Editing an antibody against a cupredoxin domain-containing protein

The target is a cupredoxin domain-containing protein from Thalassomonas: MKTITALASLGLLLLSGLASAKQVEVSIYKKKFTPQQVVIAPGDTVIWRNKEKRQYHNVWFKQFSKEEPDIFFPGETFEQRFDKEGTYPYECGPHPKMTGTVIVKAG

The starting antibody Fv, with VH and VL each numbered sequentially: VH: QVQLVQSGGEVKKPGASVKVSCKASGYTFTNYGISWVRQAPGQGLEWMGWIVINVGLTNYEQKFQGRVTMTTDTSTGTAYMELRSLTSDDTAVYYCARIERVRIGRKITLVIEVWGQGTTVTVSS VL: DIQLTQSPDSLAVSLGERATINCKSSQSFLFDKYIANYPAWYQQKPGQPPKLLIYWASVRASGVPDRFSGSGSGTDFTLTISSLQAEDVAVYYCQQLDMTLYTFGGGTKVDIK

Modelled complex:
Amino acid sequence: MKTITALASLGLLLLSGLASAKQVEVSIYKKKFTPQQVVIAPGDTVIWRNKEKRQYHNVWFKQFSKEEPDIFFPGETFEQRFDKEGTYPYECGPHPKMTGTVIVKAG
Amino acid sequence: QVQLVQSGGEVKKPGASVKVSCKASGYTFTNYGISWVRQAPGQGLEWMGWIVINVGLTNYEQKFQGRVTMTTDTSTGTAYMELRSLTSDDTAVYYCARIERVRIGRKITLVIEVWGQGTTVTVSS
Amino acid sequence: DIQLTQSPDSLAVSLGERATINCKSSQSFLFDKYIANYPAWYQQKPGQPPKLLIYWASVRASGVPDRFSGSGSGTDFTLTISSLQAEDVAVYYCQQLDMTLYTFGGGTKVDIK
């Protein structure tokens, strides 16, 4: 009963409802994804933020899409919601050794 | 309509600072970058730097590093450029301009099409 | 960083004649699978902010008359006004996009002879 009141403070960024999806940020700097691995729940969103000064990047889930996504410049972001449990490895197409993983599992 | 409206002209003494505002309207302010460019009387355009608004990332031209600060207030959709330790060489018209993404085929480029009206800053003894 | 050199610094052209403005970059413009940083060209009249004429070396911005064209490759790019009109008296700037940097050429003043 009172645990829902604590969730209201967690939902501070969700102005229109009680739905509580979390957003997790991955920083891109010096050709690395940090953290390299994130664990989230179904319905959560991951935000990649390009913190480079002069380097463009993308986030390509090659196993799930043959089409390489657009690059984004320093200061730009890429967002992806994950609805299905699984392991989602990705790389930067311009820099194939830049890799990361999103793990989606129920808590 | 997409517009950038700048603060009015200013007269400053050497050693002072100036802070020029640039109010954006007609678009989602946080989706674009703002570039600052100045032009001394009778001279060409001189790029000063730019700010990516959603993260506050700045990139300043080397000659201005240490003297310039570019900021934003996202609640008002306003960008600011502050230049410190003014000399008579800083007398110029100061412009803000919006950086826009353009797709051409599969490639991305950045362009500047929307400019503020300019703010004249006069530094005199 | 990249330097842009415009030539000439000024030129006088009779009404209806061709004006040619050159822009030379110290480095080749970045062109790869993902981006193309070809130059833009701007027109500036006294007391006005710059106006975009050409971007991506050769693409006219909206509302720009057909007499304005851009061309070039490598480090050498050109703005051409095929038939100069009185309203074309202005200073013209080339601009280089370098992912996060914008660099202007020194400008070319075009006057009527």

Every structure and outcome here is computed rather than measured, with designs judged at their predicted interface.

1. We begin with VH Leu57 to Pro, VH Leu110 to Ile and VL Asp32 to Leu. VH Leu57, in CDR-H2, rests against target Pro74; VH Leu110, in CDR-H3, touches target Phe73; and VL Asp32, in CDR-L1, hydrogen-bonds to target Tyr56. The candidate comes out behind in the prediction, and its placement is uncertain. Leucine's side chain cannot make that hydrogen bond, and proline constrains a loop, so either could contribute.

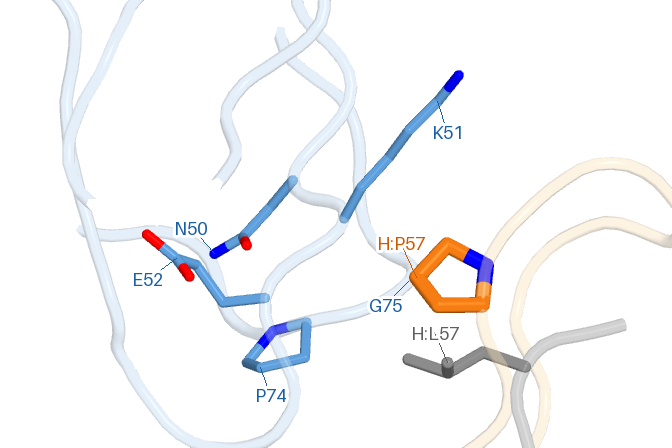
VH Leu57 to Pro near target Pro74 and Gly75, with the old side chain gray, the new one orange and target residues blue. Dashes in these pictures mark polar contacts in a single prediction; the description keeps to bonds found in a majority of the models.

2. Again from the starting design, we take VH Asn54 to Asp, VH Leu57 to Trp and VH Arg103 to Gly. Asn54, in CDR-H2, grazes target Arg49 and Gly75, Leu57 touches target Pro74, and Arg103, in CDR-H3, forms a salt bridge with target Asp70. Weaker binding is predicted, with no reliable pose. Glycine gives up the charge pairing, a plausible cost, though we cannot separate it from the other edits.

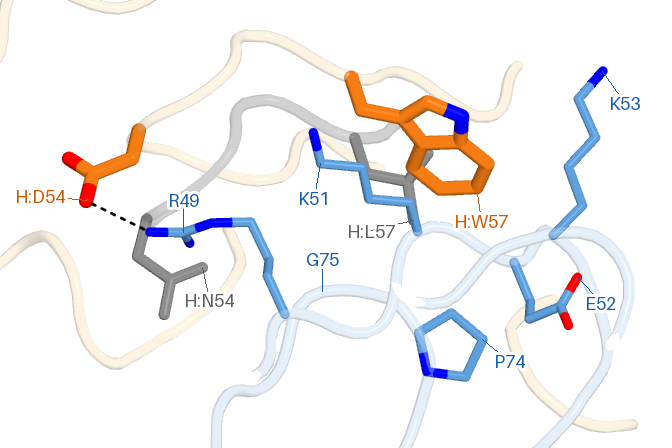
VH Leu57 to Trp and VH Asn54 to Asp, with target Arg49, Lys53, Pro74 and Gly75.

3. Next come VH Ile108 to Phe, VL Ile35 to Leu and VL Thr100 to Met. VH Ile108, in CDR-H3, lies against target Ile71 and Phe73, and VL Ile35, in CDR-L1, against target Tyr56 and Phe73. VL Thr100, in CDR-L3, touches target Pro74 and hydrogen-bonds to the backbone of target Lys53. This candidate comes out ahead in the prediction and becomes the best design so far.

VH Phe108 additionally reaches target Asp70, VL Leu35 keeps the same partners, and VL Met100 lies along target Arg54 and Pro74. CDR-H2 gains contacts with target Lys53 and Gly75. Fuller nonpolar packing may outweigh the losses, which include the threonine's hydrogen bond and a salt bridge from VL Asp98 to target Arg54.

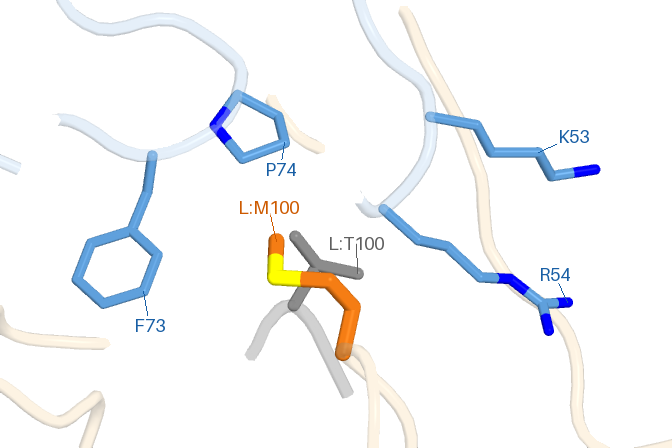
VL Thr100 to Met, with target Lys53, Arg54, Phe73 and Pro74.

4. On that design we try VH Gly33 to Leu, VH Arg101 to Met and VL Tyr34 to Arg. VH Gly33, in CDR-H1, has no lasting contact. VH Arg101, in CDR-H3, pairs with target Glu76 and hydrogen-bonds to the backbone of target Ile71. VL Tyr34, in CDR-L1, nestles among target Tyr56, Glu68, Ile71 and Pro94, hydrogen-bonding to Glu68. Predicted binding is far weaker, and no dependable pose emerges. Methionine lacks the charge and arginine lacks the ring, so two likely anchors may fail together.

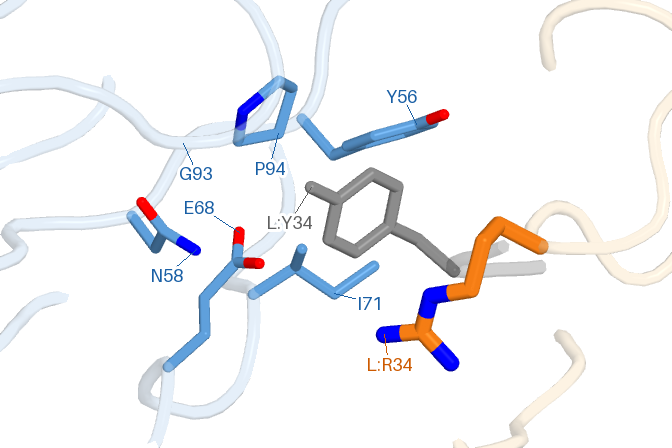
VL Tyr34 to Arg, laid onto the earlier design's pose, with target Tyr56, Glu68, Ile71 and Pro94.

5. Now the edits are VH Asn31 to Trp, VH Val55 to Ala and VH Ile99 to Phe. Asn31, in CDR-H1, makes a backbone-to-backbone hydrogen bond with target Met1; Val55, in CDR-H2, touches target Arg49 and Gly75; Ile99, in CDR-H3, has no regular partner. The prediction is essentially level, so we keep the best design so far. Trp31 bonds through its backbone to target Lys2, Ala55 only brushes target Gly75, and Phe99 remains unengaged. CDR-H2 also loses its recently gained contacts, which suggests they matter little.

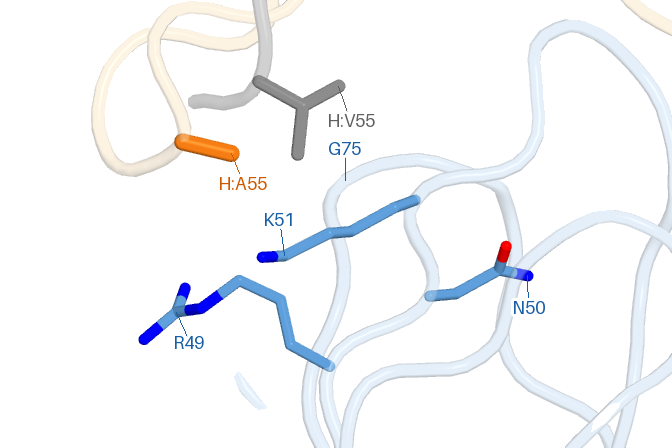
VH Val55 to Ala, with target Arg49 and Gly75.

6. Consider VH Phe108 to Tyr, VL Tyr34 to Val and VL Leu35 to Val. The phenylalanine covers target Asp70, Ile71 and Phe73, the tyrosine sits between target Tyr56, Glu68, Ile71 and Pro94, and the leucine touches target Tyr56 and Phe73. The candidate falls far behind in the prediction, without a settled pose. The short valines probably leave this largely nonpolar surface underfilled.

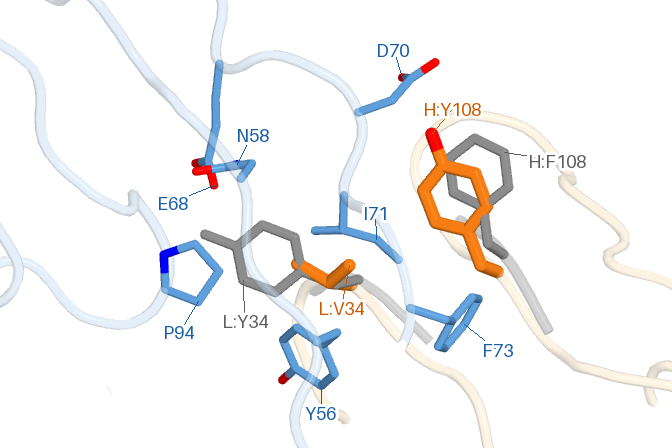
VL Tyr34 to Val and VH Phe108 to Tyr, with target Tyr56, Glu68, Ile71 and Phe73.

7. This candidate combines VH Tyr32 to Leu, VH Arg101 to Gln and VL Tyr34 to Arg. VH Tyr32, in CDR-H1, skims target Met1, while the other two hold target Glu76 and Glu68 and both contact target Ile71. It is predicted to bind much more weakly, and its position is unresolved. Glutamine can hydrogen-bond but cannot form a salt bridge; with the VL ring also gone, the cause remains ambiguous.

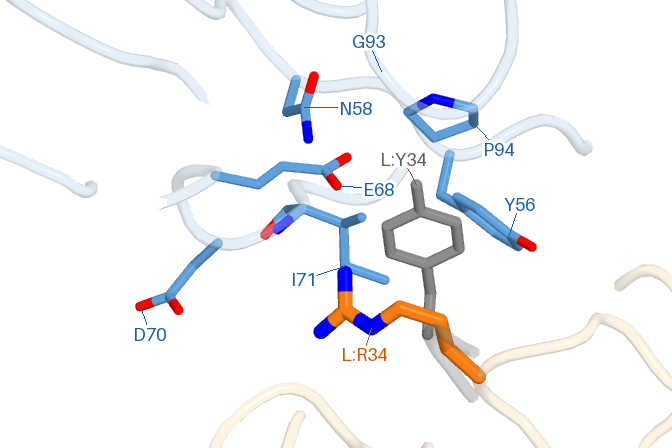
VL Tyr34 to Arg, overlaid on the earlier design's pose, with target Tyr56, Glu68, Asp70 and Ile71.

8. Here we make VH Asn59 to Asp, VH Arg101 to Asn and VH Thr109 to Leu. Asn59, in CDR-H2, hydrogen-bonds to target Arg54 and the Lys53 backbone. Arg101 bonds to target Ile71 and Glu76, and Thr109, in CDR-H3, lightly touches target Phe73. The prediction puts this far behind, with no trustworthy pose. Since VL Tyr34 is intact, suspicion of the arginine's loss grows: asparagine has neither its reach nor its charge.

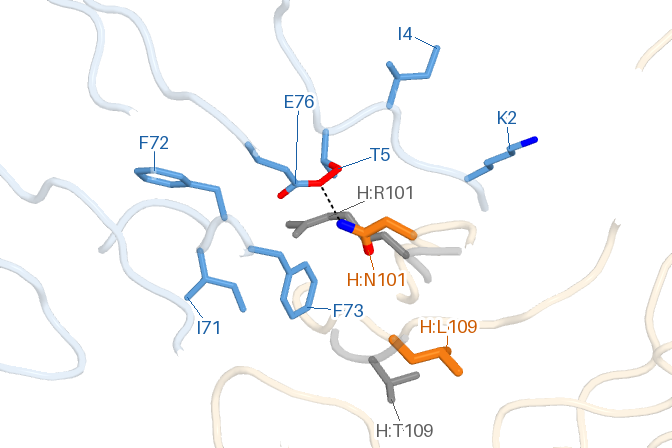
VH Arg101 to Asn and VH Thr109 to Leu, with target Ile71, Phe73 and Glu76.

9. We turn to VH Gly33 to Tyr, VL Leu97 to Phe and VL Leu101 to Met. The first two make no sustained contact, while VL Leu101, in CDR-L3 like Leu97, lies against target Arg54. Tighter binding is predicted, making this the best design so far. VH Tyr33 hydrogen-bonds to the backbone of target Pro74, VL Phe97 reaches target Phe73, and VL Met101 stays on target Arg54. The rings seem to bridge gaps that the smaller residues left open, though neither is tested alone.

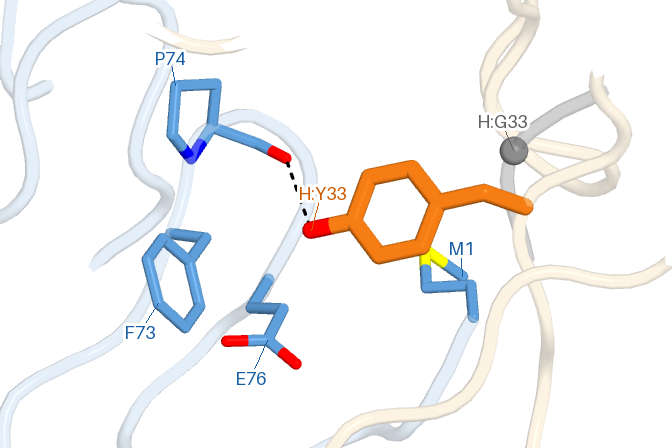
VH Gly33 to Tyr, with target Phe73, Pro74 and Glu76.

10. From there we try VH Tyr33 to Glu, VH Arg101 to Met and VL Met100 to Thr. The tyrosine bonds to target Pro74, the arginine contacts target Ile4, Ile71 and Glu76, and the methionine spans target Arg54, Phe73 and Pro74. The candidate lands far behind in the prediction and cannot be placed with confidence. Removing a positive charge and adding a negative one near target Glu76 is probably unfavorable.

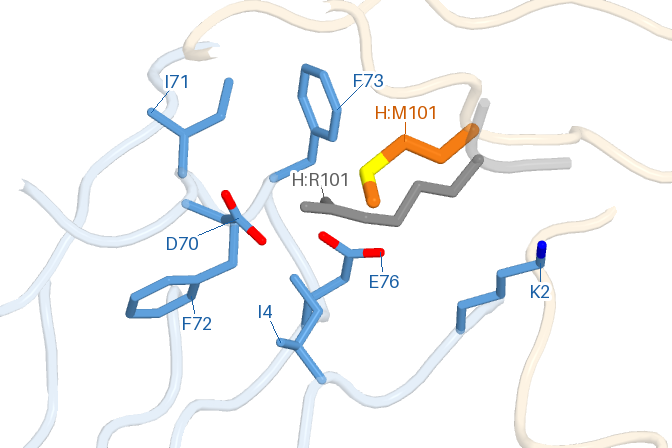
VH Arg101 to Met, laid onto the earlier design's pose, with target Ile4, Ile71 and Glu76.

11. Take VH Asn31 to Ser, VH Tyr33 to Arg and VH Val102 to Ile. Asn31 contacts target Met1 and Lys2, Tyr33 bonds to the target Pro74 backbone, and Val102, in CDR-H3, has no stable contact. Predicted binding weakens sharply. Arg33 keeps the hydrogen bond, Ser31 lets go, and Ile102 adds no contact. CDR-L3 shifts, with VL Met100 leaving target Pro74 and VL Met101 leaving target Arg54. The tyrosine's shape may therefore matter beyond its hydrogen bond.

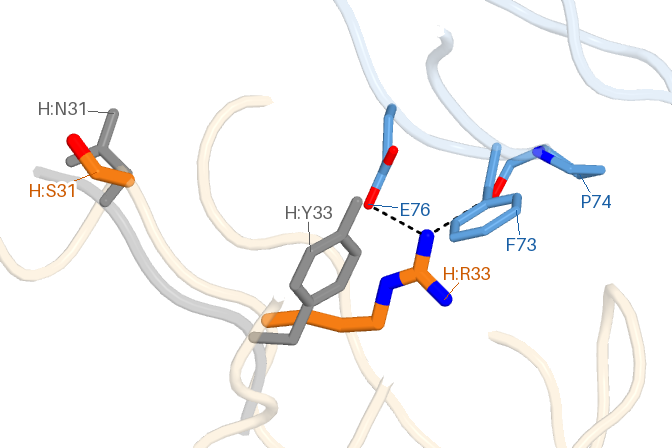
VH Tyr33 to Arg and VH Asn31 to Ser, with the old binder laid onto the new pose, beside target Phe73, Pro74 and Glu76.

12. The next edits are VH Asn31 to Glu, VH Arg101 to Lys and VL Leu35 to Trp. These positions respectively touch target Met1 and Lys2; Ile4, Ile71 and Glu76; and Tyr56 and Phe73. This candidate is predicted to bind far more weakly. VH Lys101 preserves the salt bridge and backbone hydrogen bond, while VH Glu31 disengages. VL Trp35 hydrogen-bonds to target Tyr56 but loses target Phe73, as does VL Phe97. Tryptophan may be too bulky here, although the other edits could share the cost.

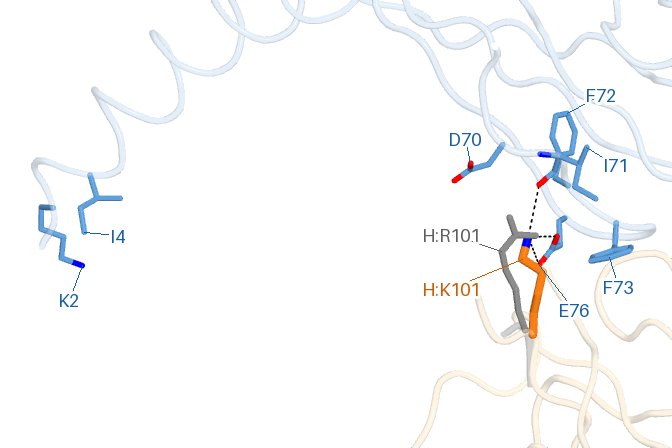
VH Arg101 to Lys, with target Ile71, Phe73 and Glu76.

13. Now we have VH Val55 to Thr, VL Leu30 to Val and VL Asp98 to His. VH Val55 touches target Arg49; the VL residues, in CDR-L1 and CDR-L3, have no persistent partners at this stage. The candidate moves ahead in the prediction and is now the best design so far. VH Thr55 only grazes target Arg49, and neither VL residue gains a contact. The contacts do not explain this gain.

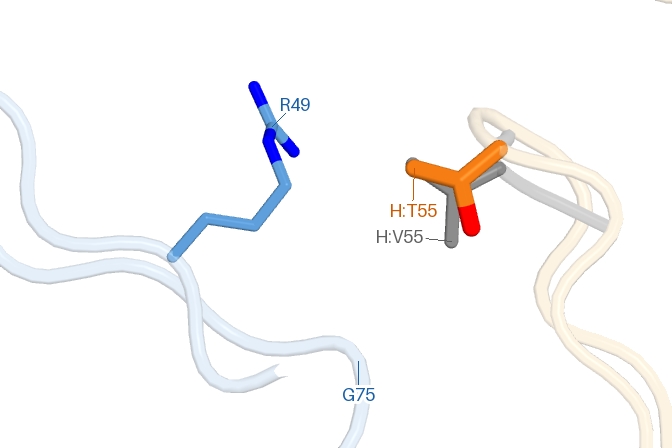
VH Val55 to Thr, with target Arg49 and Gly75.

14. Building on it, we make VH Thr58 to Ala, VL Leu35 to Tyr and VL Phe97 to Trp. VH Thr58, in CDR-H2, brushes target Lys53; both VL residues touch target Phe73, and Leu35 also meets target Tyr56. Much weaker binding is predicted. The new residues keep the same partners, so the contacts offer no clear reason. Crowding from larger rings around target Phe73 is one possibility.

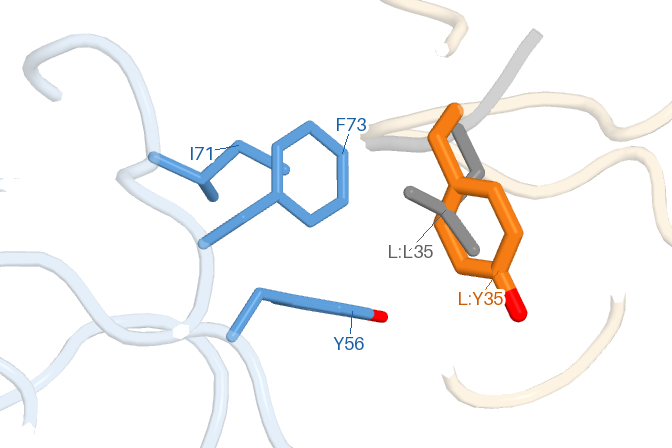
VL Leu35 to Tyr, with target Tyr56, Ile71 and Phe73.

15. We try VH Tyr33 to Asp, VL Asp32 to Leu and VL Tyr34 to Phe. The old side chains hydrogen-bond to target Pro74, Tyr56 and Glu68 respectively, and both tyrosines also pack against the target. In the prediction this one trails by a wide margin, with its pose in doubt. Phenylalanine keeps the ring but lacks the hydroxyl, and the other edits also remove bonding groups, so the loss may be cumulative.

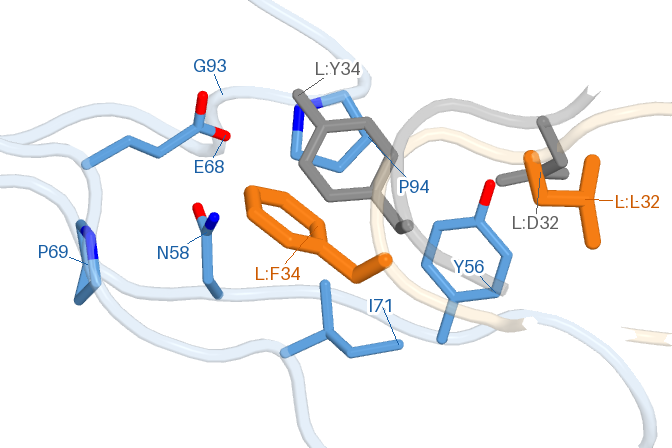
VL Tyr34 to Phe and VL Asp32 to Leu, overlaid on the earlier design's pose, with target Tyr56, Glu68 and Ile71.

The best design overall is candidate 13, which also carries the edits of candidates 3 and 9. It comes out far ahead of the start in the prediction, with a confidently modelled interface.

Its sequence is: VH: QVQLVQSGGEVKKPGASVKVSCKASGYTFTNYYISWVRQAPGQGLEWMGWIVINTGLTNYEQKFQGRVTMTTDTSTGTAYMELRSLTSDDTAVYYCARIERVRIGRKFTLVIEVWGQGTTVTVSS VL: DIQLTQSPDSLAVSLGERATINCKSSQSFVFDKYLANYPAWYQQKPGQPPKLLIYWASVRASGVPDRFSGSGSGTDFTLTISSLQAEDVAVYYCQQFHMMMYTFGGGTKVDIK

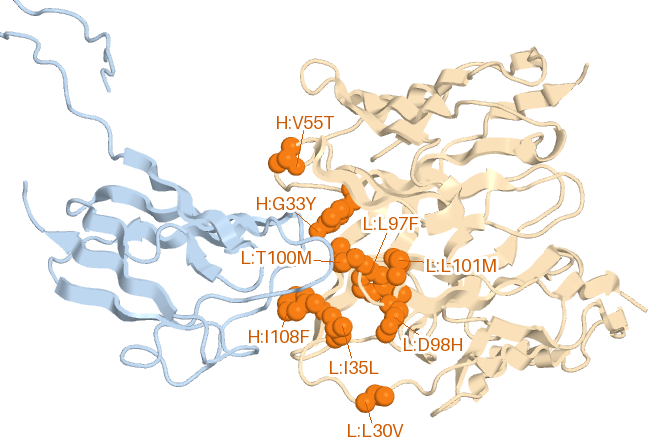
The whole final complex, with the target pale blue, the binder pale orange and side chains that differ from the start as orange spheres.

So what does this target want? Edits always came in groups, so individual roles are inferred. The predictions favor nonpolar cover for target Ile71, Phe73 and Pro74, supplied by VH Leu57, Phe108 and Leu110 and VL Leu35, Phe97 and Met100. Flexible methionines at VL 99 to 101 lie along target Arg54.

They also favor tyrosines that both pack and hydrogen-bond, VH Tyr33 at target Pro74 and VL Tyr34 at target Glu68, with VL Asp32 bonding to target Tyr56. The acidic residues suit positive partners: VH Arg101 for target Glu76, VH Arg103 for target Asp70 and VL Lys33 for target Glu68.

The predictions argue against replacing VH Arg101 or VL Tyr34, putting a charge at VH 33, or giving VL 35 a valine or a large ring. VH 55, at the edge of the interface, appears more forgiving of small side chains.